# A minibinder against a Vanrija tautomerase-like protein

The target was a tautomerase cis-CaaD-like domain-containing protein from Vanrija, possibly represented here by a single domain.

Target sequence: MPTYVVRIPAGLLNDAKKDALAQAITEAHHKSTGAPHLFAQVVIDEDSPTRKRYIGGKPQLTAEPGGHVWIRGDIRGGRSAELREDLLRRLAKAAQEITGVSIDNVWVYLSTMEPSTIFEFGDVVPVPDPAKEAAFVAGLAPDVRAKFPNGK

The starting design was a helical minibinder of 94 residues.

Starting sequence: SRLSRRERREVERAAEEQAEASMEAIEDQVERYPGHSPDDAVDAIIEFQAKKLRDPDQRDLARAVLLFLRERLRAYPELLERHDGRLLRYIAQA

A model of the two together, with the target as the first chain:
């Protein structure tokens, strides 16, 4: 945790840009929260060509530069409103820069979850606290740790 | 414990690696967060392992991590002194 699901129009990004977007989202989360990078999951969903989206009951204007990007993020609770606004702005900026979509058409939603309800890497995740996060990471199997702290 | 010789060696290797990662985490907390005490990181690591002492599947590894952590903390004798009583109590109850 966090988990970010990114919805984009099919064909908006090639694989290299999808990789760059996932990395930028992971970095944005780290910069706002200080949480280890390995906690962040990013899933990129492309819309089917037949999928319809509506805003205000009207067809979404996907013909304008790059269409529309929607990010839904589940994050651990226990952070301030100021931190959450900073995170929203970093995520939106990262998406705008990578996709070229107008900032008006980049929407980002955050939901908070109690850490006690989240199971990852074989254990219940810690509260957002640097010492408890470090203890959790140190407790990972060495091959798991090696994959995520720079993949070594 | 009914571990084979091979299983005991695997537990010891894993525990030593976790204790090394734990020492790196303790040292990084001071560097990354100026003004933070290393005691918070030591506390978090000890309590993380202590939770696992109640699970038969994790108990042998957790106890071994606490033993190796205690040995590694000898490099920081004042820090070890502040935590050693709790470390020894957890190790003994496992």
């Amino acid at each position: 945790m966090p988990t970010y699901v990114v919805r984009i129009p099919a064909g908006l990004l090639n694989d290299a840009k999808k990789d760059a977007l996932a990395q930028a989202i992971t970095e944005a989360h780290h910069k706002s929260t200080g949480a280890p990078h390995l906690f962040a999951q990013v899933v990129i969903d492309e819309d089917s060509p037949t999928r319809k989206r509506y805003i205000g009951g009207k067809p979404q204007l996907t013909a304008e530069p790059g269409g529309h990007v929607w990010i839904r993020g589940d994050i651990r609770g226990g952070r301030s409103a100021e931190l959450r606004e900073d995170l929203l702005r970093r995520l939106a900026k990262a998406a705008q820069e990578i996709t070229g979509v107008s900032i008006d058409n980049v929407w980002v939603y955050l939901s908070t979850m109690e850490p006690s309800t989240i199971f990852e890497f074989g254990d219940v995740v810690p509260v957002p606290d640097p010492a408890k996060e470090a203890a959790f990471v140190a407790g990972l199997a060495p091959d798991v740790r090696a994959k995520f702290p720079n993949g070594k | 414990s009914r571990l084979s010789r091979r299983e005991r060696r695997e537990v010891e290797r894993a525990a030593e690696e976790q204790a090394e990662a734990s020492m790196e985490a303790i040292e990084d907390q001071v560097e990354r967060y100026p003004g933070h005490s290393p005691d918070d990181a030591v506390d978090a690591i000890i309590e993380f392992q202590a939770k696992k002492l109640r699970d038969p599947d994790q108990r042998d590894l957790a106890r071994a991590v606490l033993l190796f952590l205690r040995e590694r903390l000898r490099a920081y004798p004042e820090l070890l002194e502040r935590h050693d009583g709790r470390l020894l109590r957890y190790i003994a109850q496992a």

The site lay mainly near the target's C-terminus, along a helical stretch from P130 to R145 that is rich in alanine. The target's loop residues G34, D123, D129 and N150 bordered it. All structures and changes in binding described here were computed, and none was measured. Each round made one or more substitutions in the parent, meaning the best binder design up to that point.

## The rim and center of the site

Round 1 made the substitution Q29→G in the binder's first helix. Q29 had rested against the target's P130 and hydrogen-bonded to its backbone. The predicted effect on binding, judged against the parent, was neutral, and the parent was kept. G29 made no lasting contact, but the binder's R32 gained a hydrogen bond to the target's N150, and its H36 reached the target's A131. These neighbors may have made up for the missing side chain.

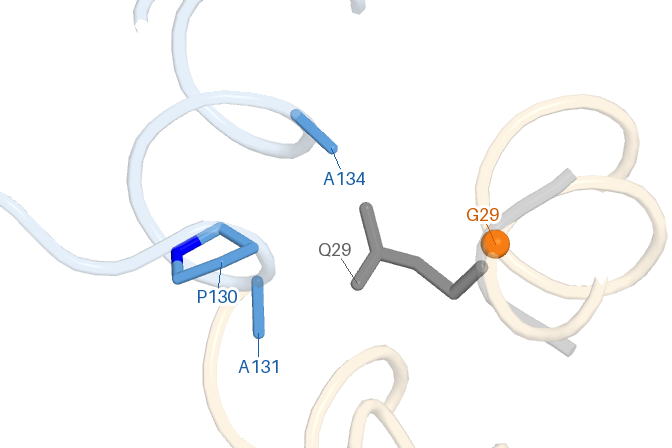
Q29→G near the target's P130, A131 and A134, with the old side chain in gray, the new residue in orange and target residues in blue. Throughout, dashed lines are the polar contacts of just the one model drawn; the text goes by what most predictions agree on, which may be fewer bonds.

Round 2 tried K51→R in the second helix, where the lysine had formed a salt bridge with the target's D123. The modelled interaction matched that of the parent, which stayed in place. R51 kept the bridge, the binder's K52 also paired with D123, and its H36 met the target's P130. Either positive side chain apparently suited this aspartate.

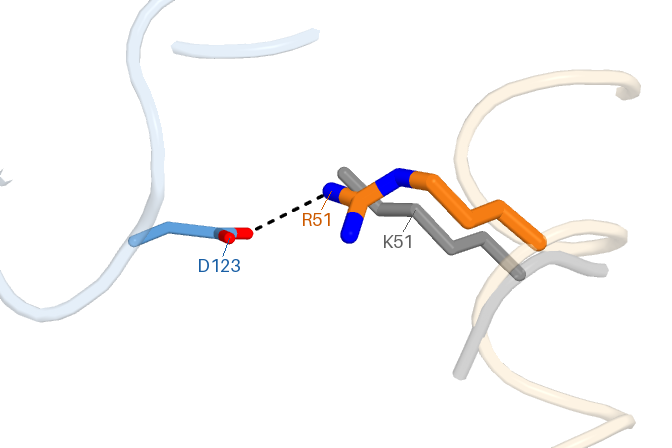
K51→R beside the target's D123.

Round 3 introduced I45→V in the second helix, where the isoleucine had lain against the target's A135. This rendered the binder stickier toward the target in the model, and the variant became the parent. V45 still touched A135. The binder's Q29 moved its hydrogen bond from the target's P130 backbone to that of A131, and added packing against A131 and A134. Removing one carbon may have let the helices settle differently in this design.

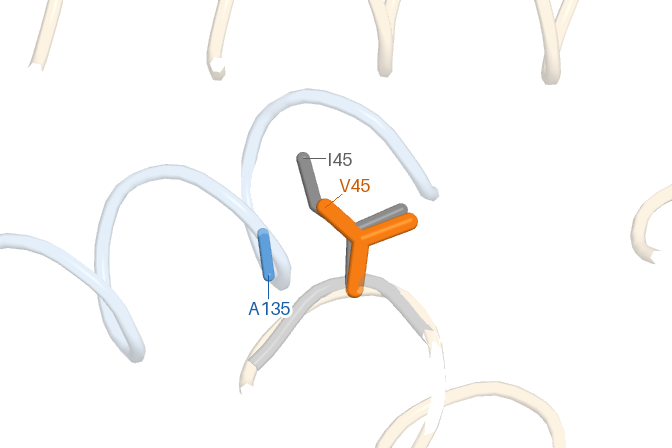
I45→V opposite the target's A135.

Round 4 reversed a charge in the first helix with E17→R. In the parent, E17 touched the target's P142 and formed a salt bridge with its R145. The effect on predicted binding was a reduction, so E17 was retained. R17 only grazed P142 and the bridge was gone. Placing one arginine near another had probably exchanged attraction for repulsion.

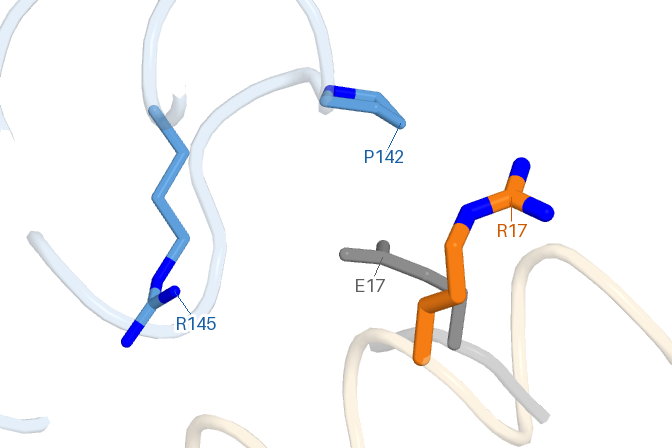
E17→R near the target's P142 and R145.

Round 5 combined Y33→F, in the loop after the first helix, with K51→F. Y33 had leaned on the target's P130, while K51 by now only brushed the target's D123 and V124. Carrying both, the binder was predicted to interact far more weakly than the parent, and the pair was dropped. No reliable bound arrangement emerged. One substitution removed a hydroxyl and the other removed a positive charge near an aspartate, but their effects could not be separated.

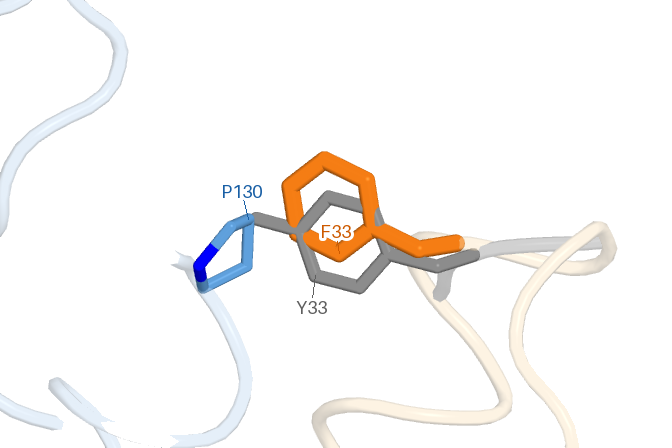
Y33→F near the target's P130, with the variant laid onto the earlier design's pose.

Round 6 paired Q29→M with A64→D in the third helix. Q29 had touched the target's P130, A131 and A134 and hydrogen-bonded to the A131 backbone, whereas A64 had no regular target contact. The pair made the binder stickier in the prediction, and both substitutions entered the parent. M29 packed against A131 alone, D64 stayed clear of the target, and the bridge from the binder's E17 to the target's R145 lapsed. Methionine plausibly suited the nonpolar alanine surface, although neither substitution could be credited alone.

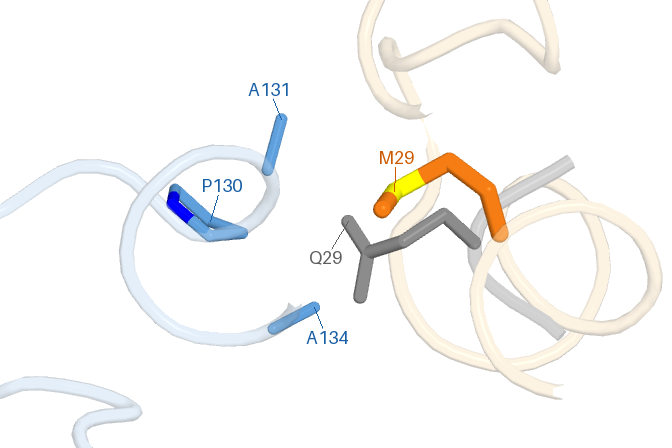
Q29→M near the target's P130, A131 and A134.

## The helix faces along the alanine-rich stretch

Round 7 tested Q18→L in the first helix, where the glutamine had lain over the target's G139. Judged against the parent, computed binding declined, and Q18 stayed. L18 still covered G139 and the binder's M29 gained contact with the target's P130, but its E17 lost touch with P142. The branched leucine may have fitted less easily over the glycine and disturbed that end of the interface.

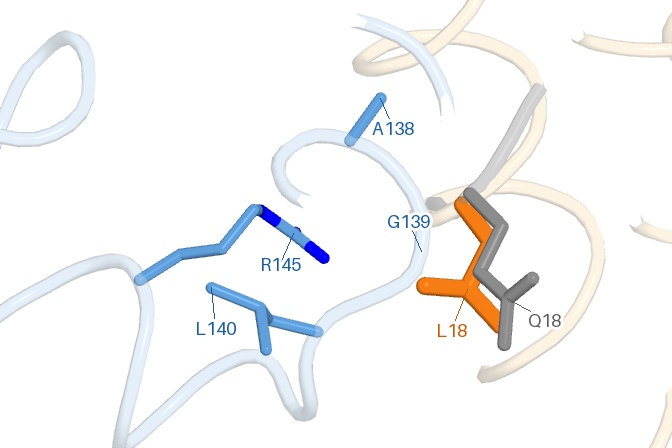
Q18→L among the target's A138, G139, L140 and R145.

Round 8 brought together D40→A and V45→L, both in the second helix. D40 had been at the edge of contact with the target's A131, and V45 had sat against its A135. The predicted interaction was far weaker than the parent's, and neither substitution was kept. The variant could not be placed on the target with confidence. Leucine branches farther from the backbone than valine and may have crowded A135, but losing the aspartate could equally have mattered.

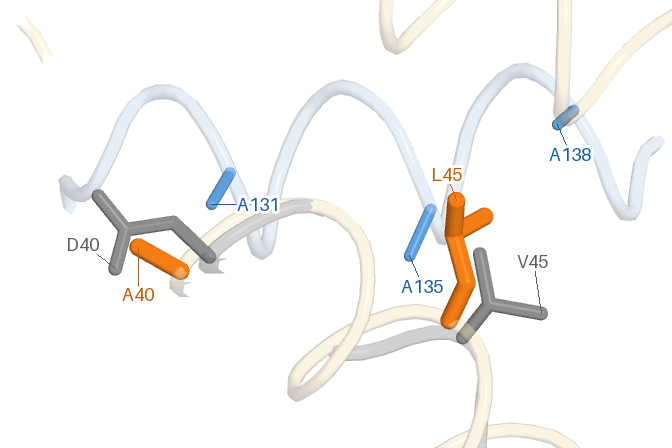
V45→L and D40→A near the target's A131, A135 and A138.

Round 9 made A25→H in the first helix, at an alanine that only just reached the target's A134. The model found the binder much less sticky toward the target, so the parent stood. No dependable pose was obtained. The light contact made by alanine did not necessarily mean there was spare room, and a bulky, polar ring probably could not fit between the helices.

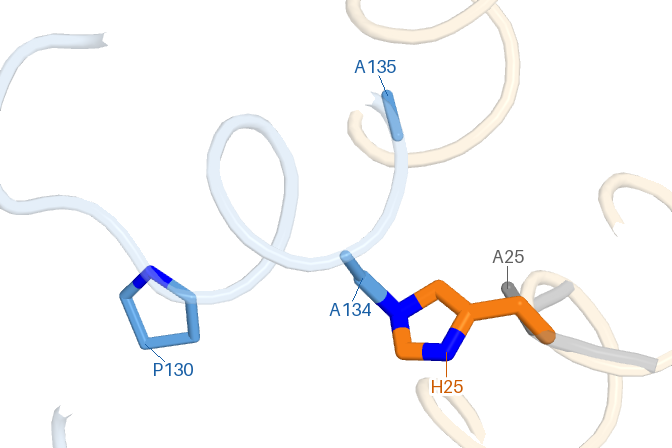
A25→H near the target's P130, A134 and A135.

Round 10 introduced V30→G in the first helix, replacing a valine that had no persistent contact with the target. The predicted effect on binding was an improvement, and G30 was carried forward. The glycine made no steady contact either, so the contacts did not explain the gain. An indirect change in the binder's own packing or flexibility was one possibility.

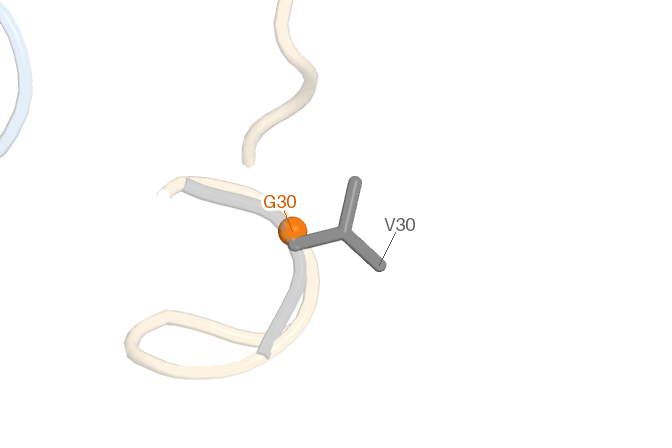
V30→G, with no target residue close enough to be drawn.

Round 11 combined R32→K in the first helix with A41→L in the second. R32 had skimmed the target's N150, and A41 had skimmed its A131. With these substitutions the modelled interaction was weaker than that of the parent, which was retained. K32 remained marginal at N150. L41 packed against the target's A131, A134 and A135, while the binder's F48 lost contact with G139. The leucine may have propped the helices apart, though the lysine's share was unknown.

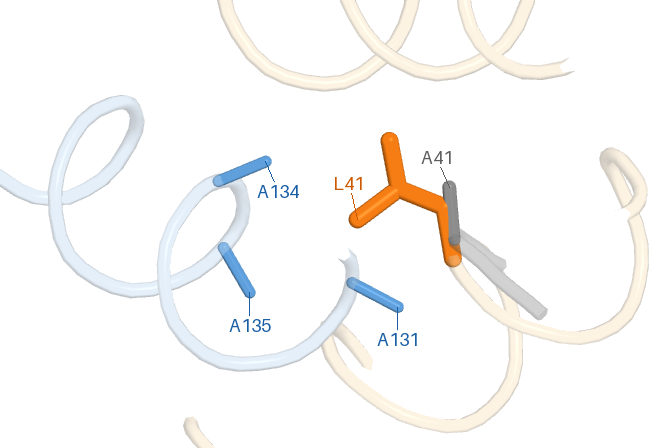
A41→L against the target's A131, A134 and A135.

Round 12 tried S22→M in the first helix with V45→Y. S22 had made only glancing contact with the target's A138, and V45 had packed against its A135. The pair rendered the binder far less sticky in the model and was discarded. Yet M22 now pressed on A138, Y45 spanned A134 and A135, and the binder's F48 also reached A135. The added contacts may have reflected crowding by one or both larger side chains rather than a closer fit.

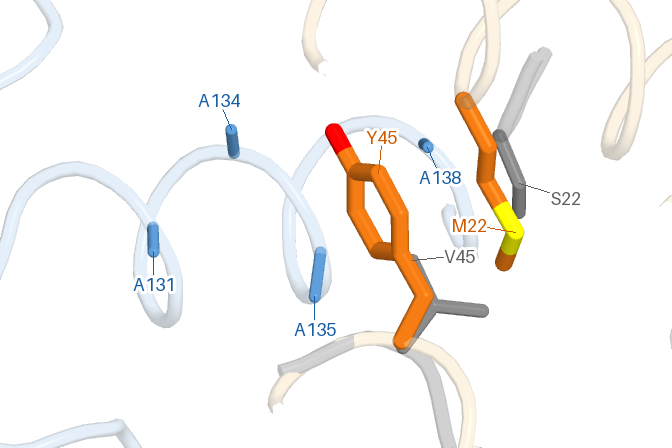
V45→Y and S22→M near the target's A131, A134, A135 and A138.

Round 13 made A25→P, again replacing the alanine that lightly touched the target's A134. The effect on computed binding was a reduction, and A25 was kept. P25 did pack against A134, but proline lacks the backbone amide hydrogen that a helix uses for hydrogen bonding, and it may have distorted the first helix. Together with the histidine result, this suggested that the position needed a small residue comfortable in a helix.

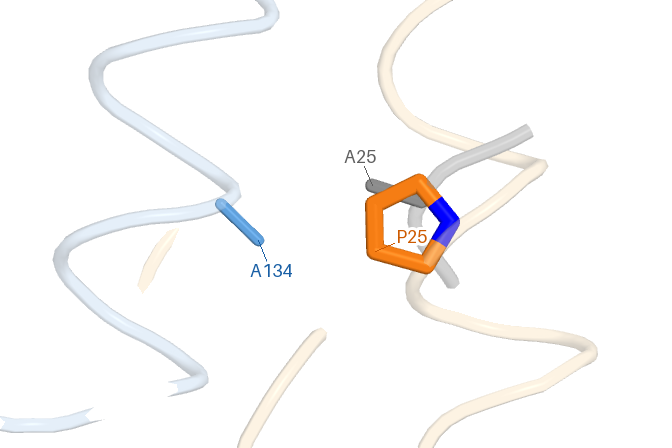
A25→P opposite the target's A134.

## The third helix

Round 14 paired D64→A with R74→E, both in the binder's third helix. Neither original residue had maintained contact with the target. The predicted interaction matched the parent's, so D64 and R74 remained. The new residues also stayed off the interface, which probably explained the tolerance. The result hinted that M29 had mattered more than D64 in round 6, although the accompanying change at position 74 left this uncertain.

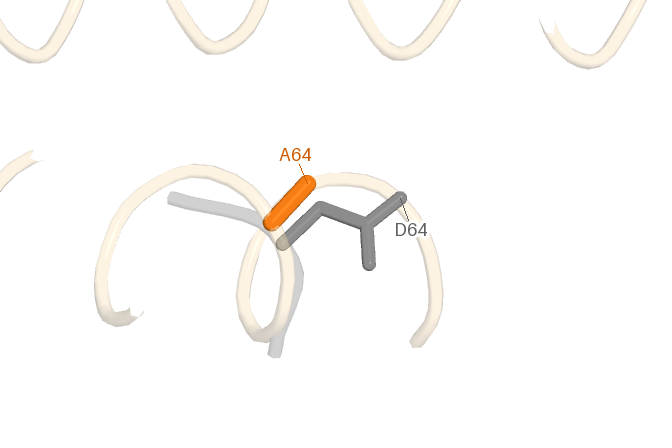
D64→A, with no target residue near enough to be drawn.

## The second helix and the loop before it

Round 15 restored the starting residue with V45→I, where the valine had rested on the target's A135. This left the binder no more or less sticky in the prediction, and the parent kept V45. I45 made the same contact with A135. Valine's advantage in round 3 therefore seemed to depend on the surrounding sequence, which had since changed at positions 29, 30 and 64. Here, either of these β-branched side chains served.

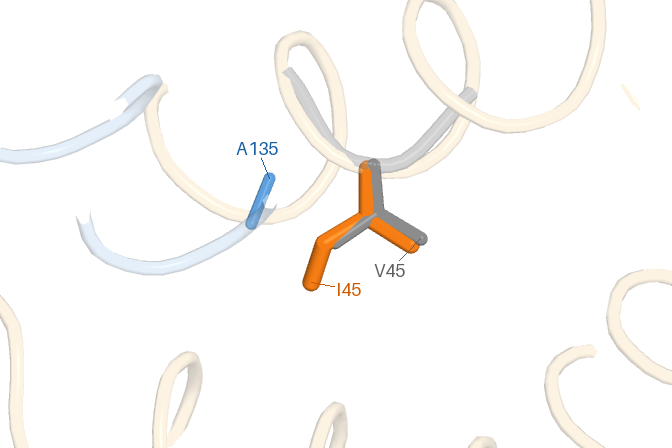
V45→I facing the target's A135.

Round 16 tested F48→Q in the second helix. The phenylalanine had packed against the target's F136 and G139. Judged against the parent, predicted binding fell sharply, and F48 was retained. The variant had no convincing bound pose. Glycine leaves an open patch on a helix that a flat ring can cover while meeting a nearby aromatic residue, and a flexible, polar glutamine was probably a poor replacement for that packing.

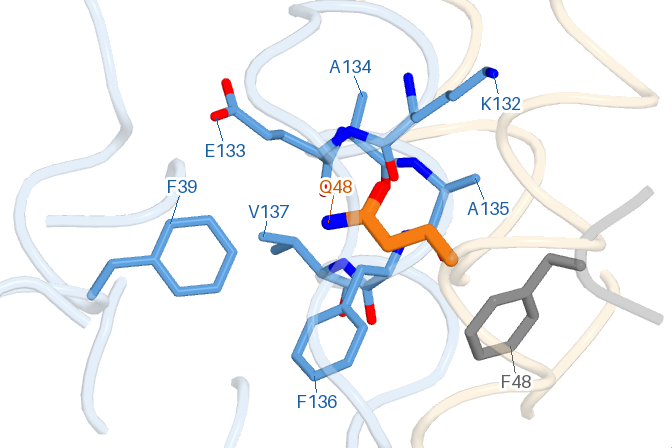
F48→Q laid onto the earlier design's pose, near target residues including F39, K132, A135 and F136.

Round 17 made A44→V in the same helix, where the alanine had nestled against the target's A131 and K132. Carrying valine, the binder formed a far weaker modelled interaction than the parent, and the substitution was rejected. Its position on the target became uncertain. Valine adds two methyl groups close to the backbone, which was probably more than this close approach between helices could accommodate.

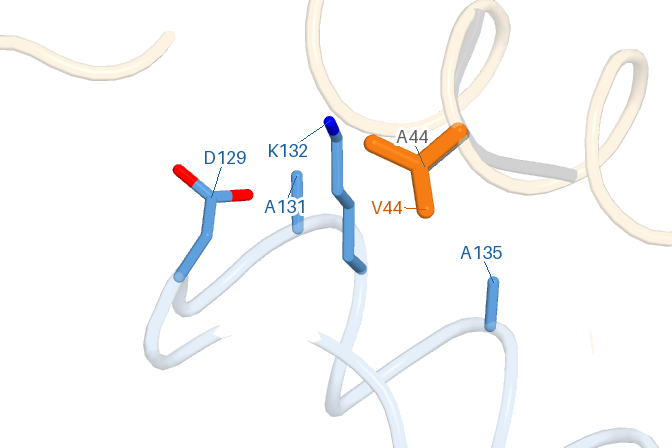
A44→V laid onto the earlier design's pose, near the target's D129, A131, K132 and A135.

Round 18 combined H36→M in the loop with V45→H. H36 had touched the target's P130, and V45 its A135. Together they rendered the binder less sticky in the model, so the parent was unchanged. M36 reached both P130 and A131, H45 stayed against A135, and the binder's F48 gained contact with A135 as well. A polar ring may have been ill suited to the alanine's methyl group, but the loop substitution could also have contributed.

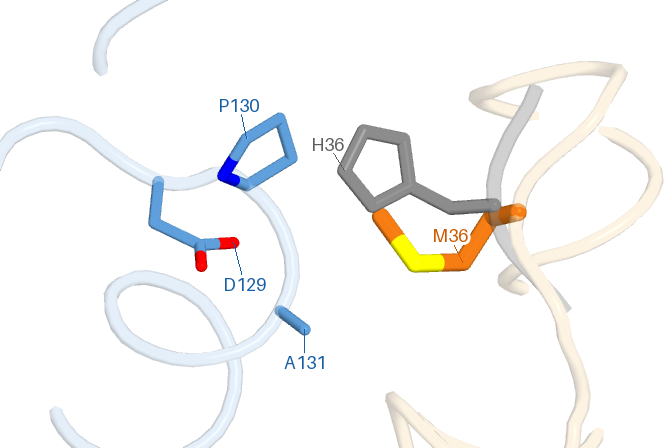
H36→M near the target's D129, P130 and A131.

## What the target asked of a binder

The best design was the parent established in round 10, which differed from the start by Q29→M, V30→G, I45→V and A64→D. It was predicted to bind far better than the starting design, and its modelled interface was confident.

Final sequence: SRLSRRERREVERAAEEQAEASMEAIEDMGERYPGHSPDDAVDAVIEFQAKKLRDPDQRDLARDVLLFLRERLRAYPELLERHDGRLLRYIAQA

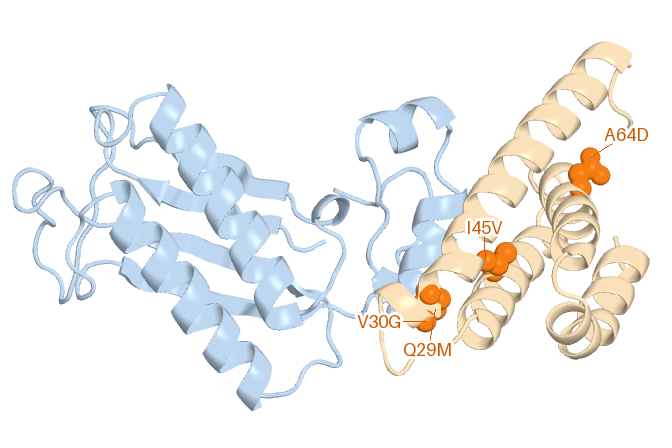
The whole final complex, with the target in pale blue, the binder in pale orange and the side chains that differ from the start as orange spheres.

The predictions favored a close, largely nonpolar fit along the target's helix. At its center, the binder needed the aromatic F48 over the target's F136 and G139, the small A44 against A131 and K132, and the small A25 near A134. Valine or isoleucine suited position 45 opposite the target's A135. Leucine, tyrosine and histidine there all appeared in designs with weaker predicted binding, though always alongside another substitution.

Around this center, the binder's M29 met the target's A131, while Y33 and H36 flanked P130. Glutamine was preferred to leucine at position 18 over the target's G139, and the binder's A21, never varied, lay against A138 and R145. Complementary charges marked the ends of the final interface, with the binder's E17 bridging to the target's R145 and its K52 to D123. Glycine was favored at position 30 for reasons the contacts did not reveal.

The predictions argued against a positive charge facing the target's R145, a polar replacement for F48, proline within the first helix, and extra bulk opposite the target's alanines. Several variants gained contacts while losing predicted affinity, so the better guide on this surface was whether the side chains let the helices lie close together.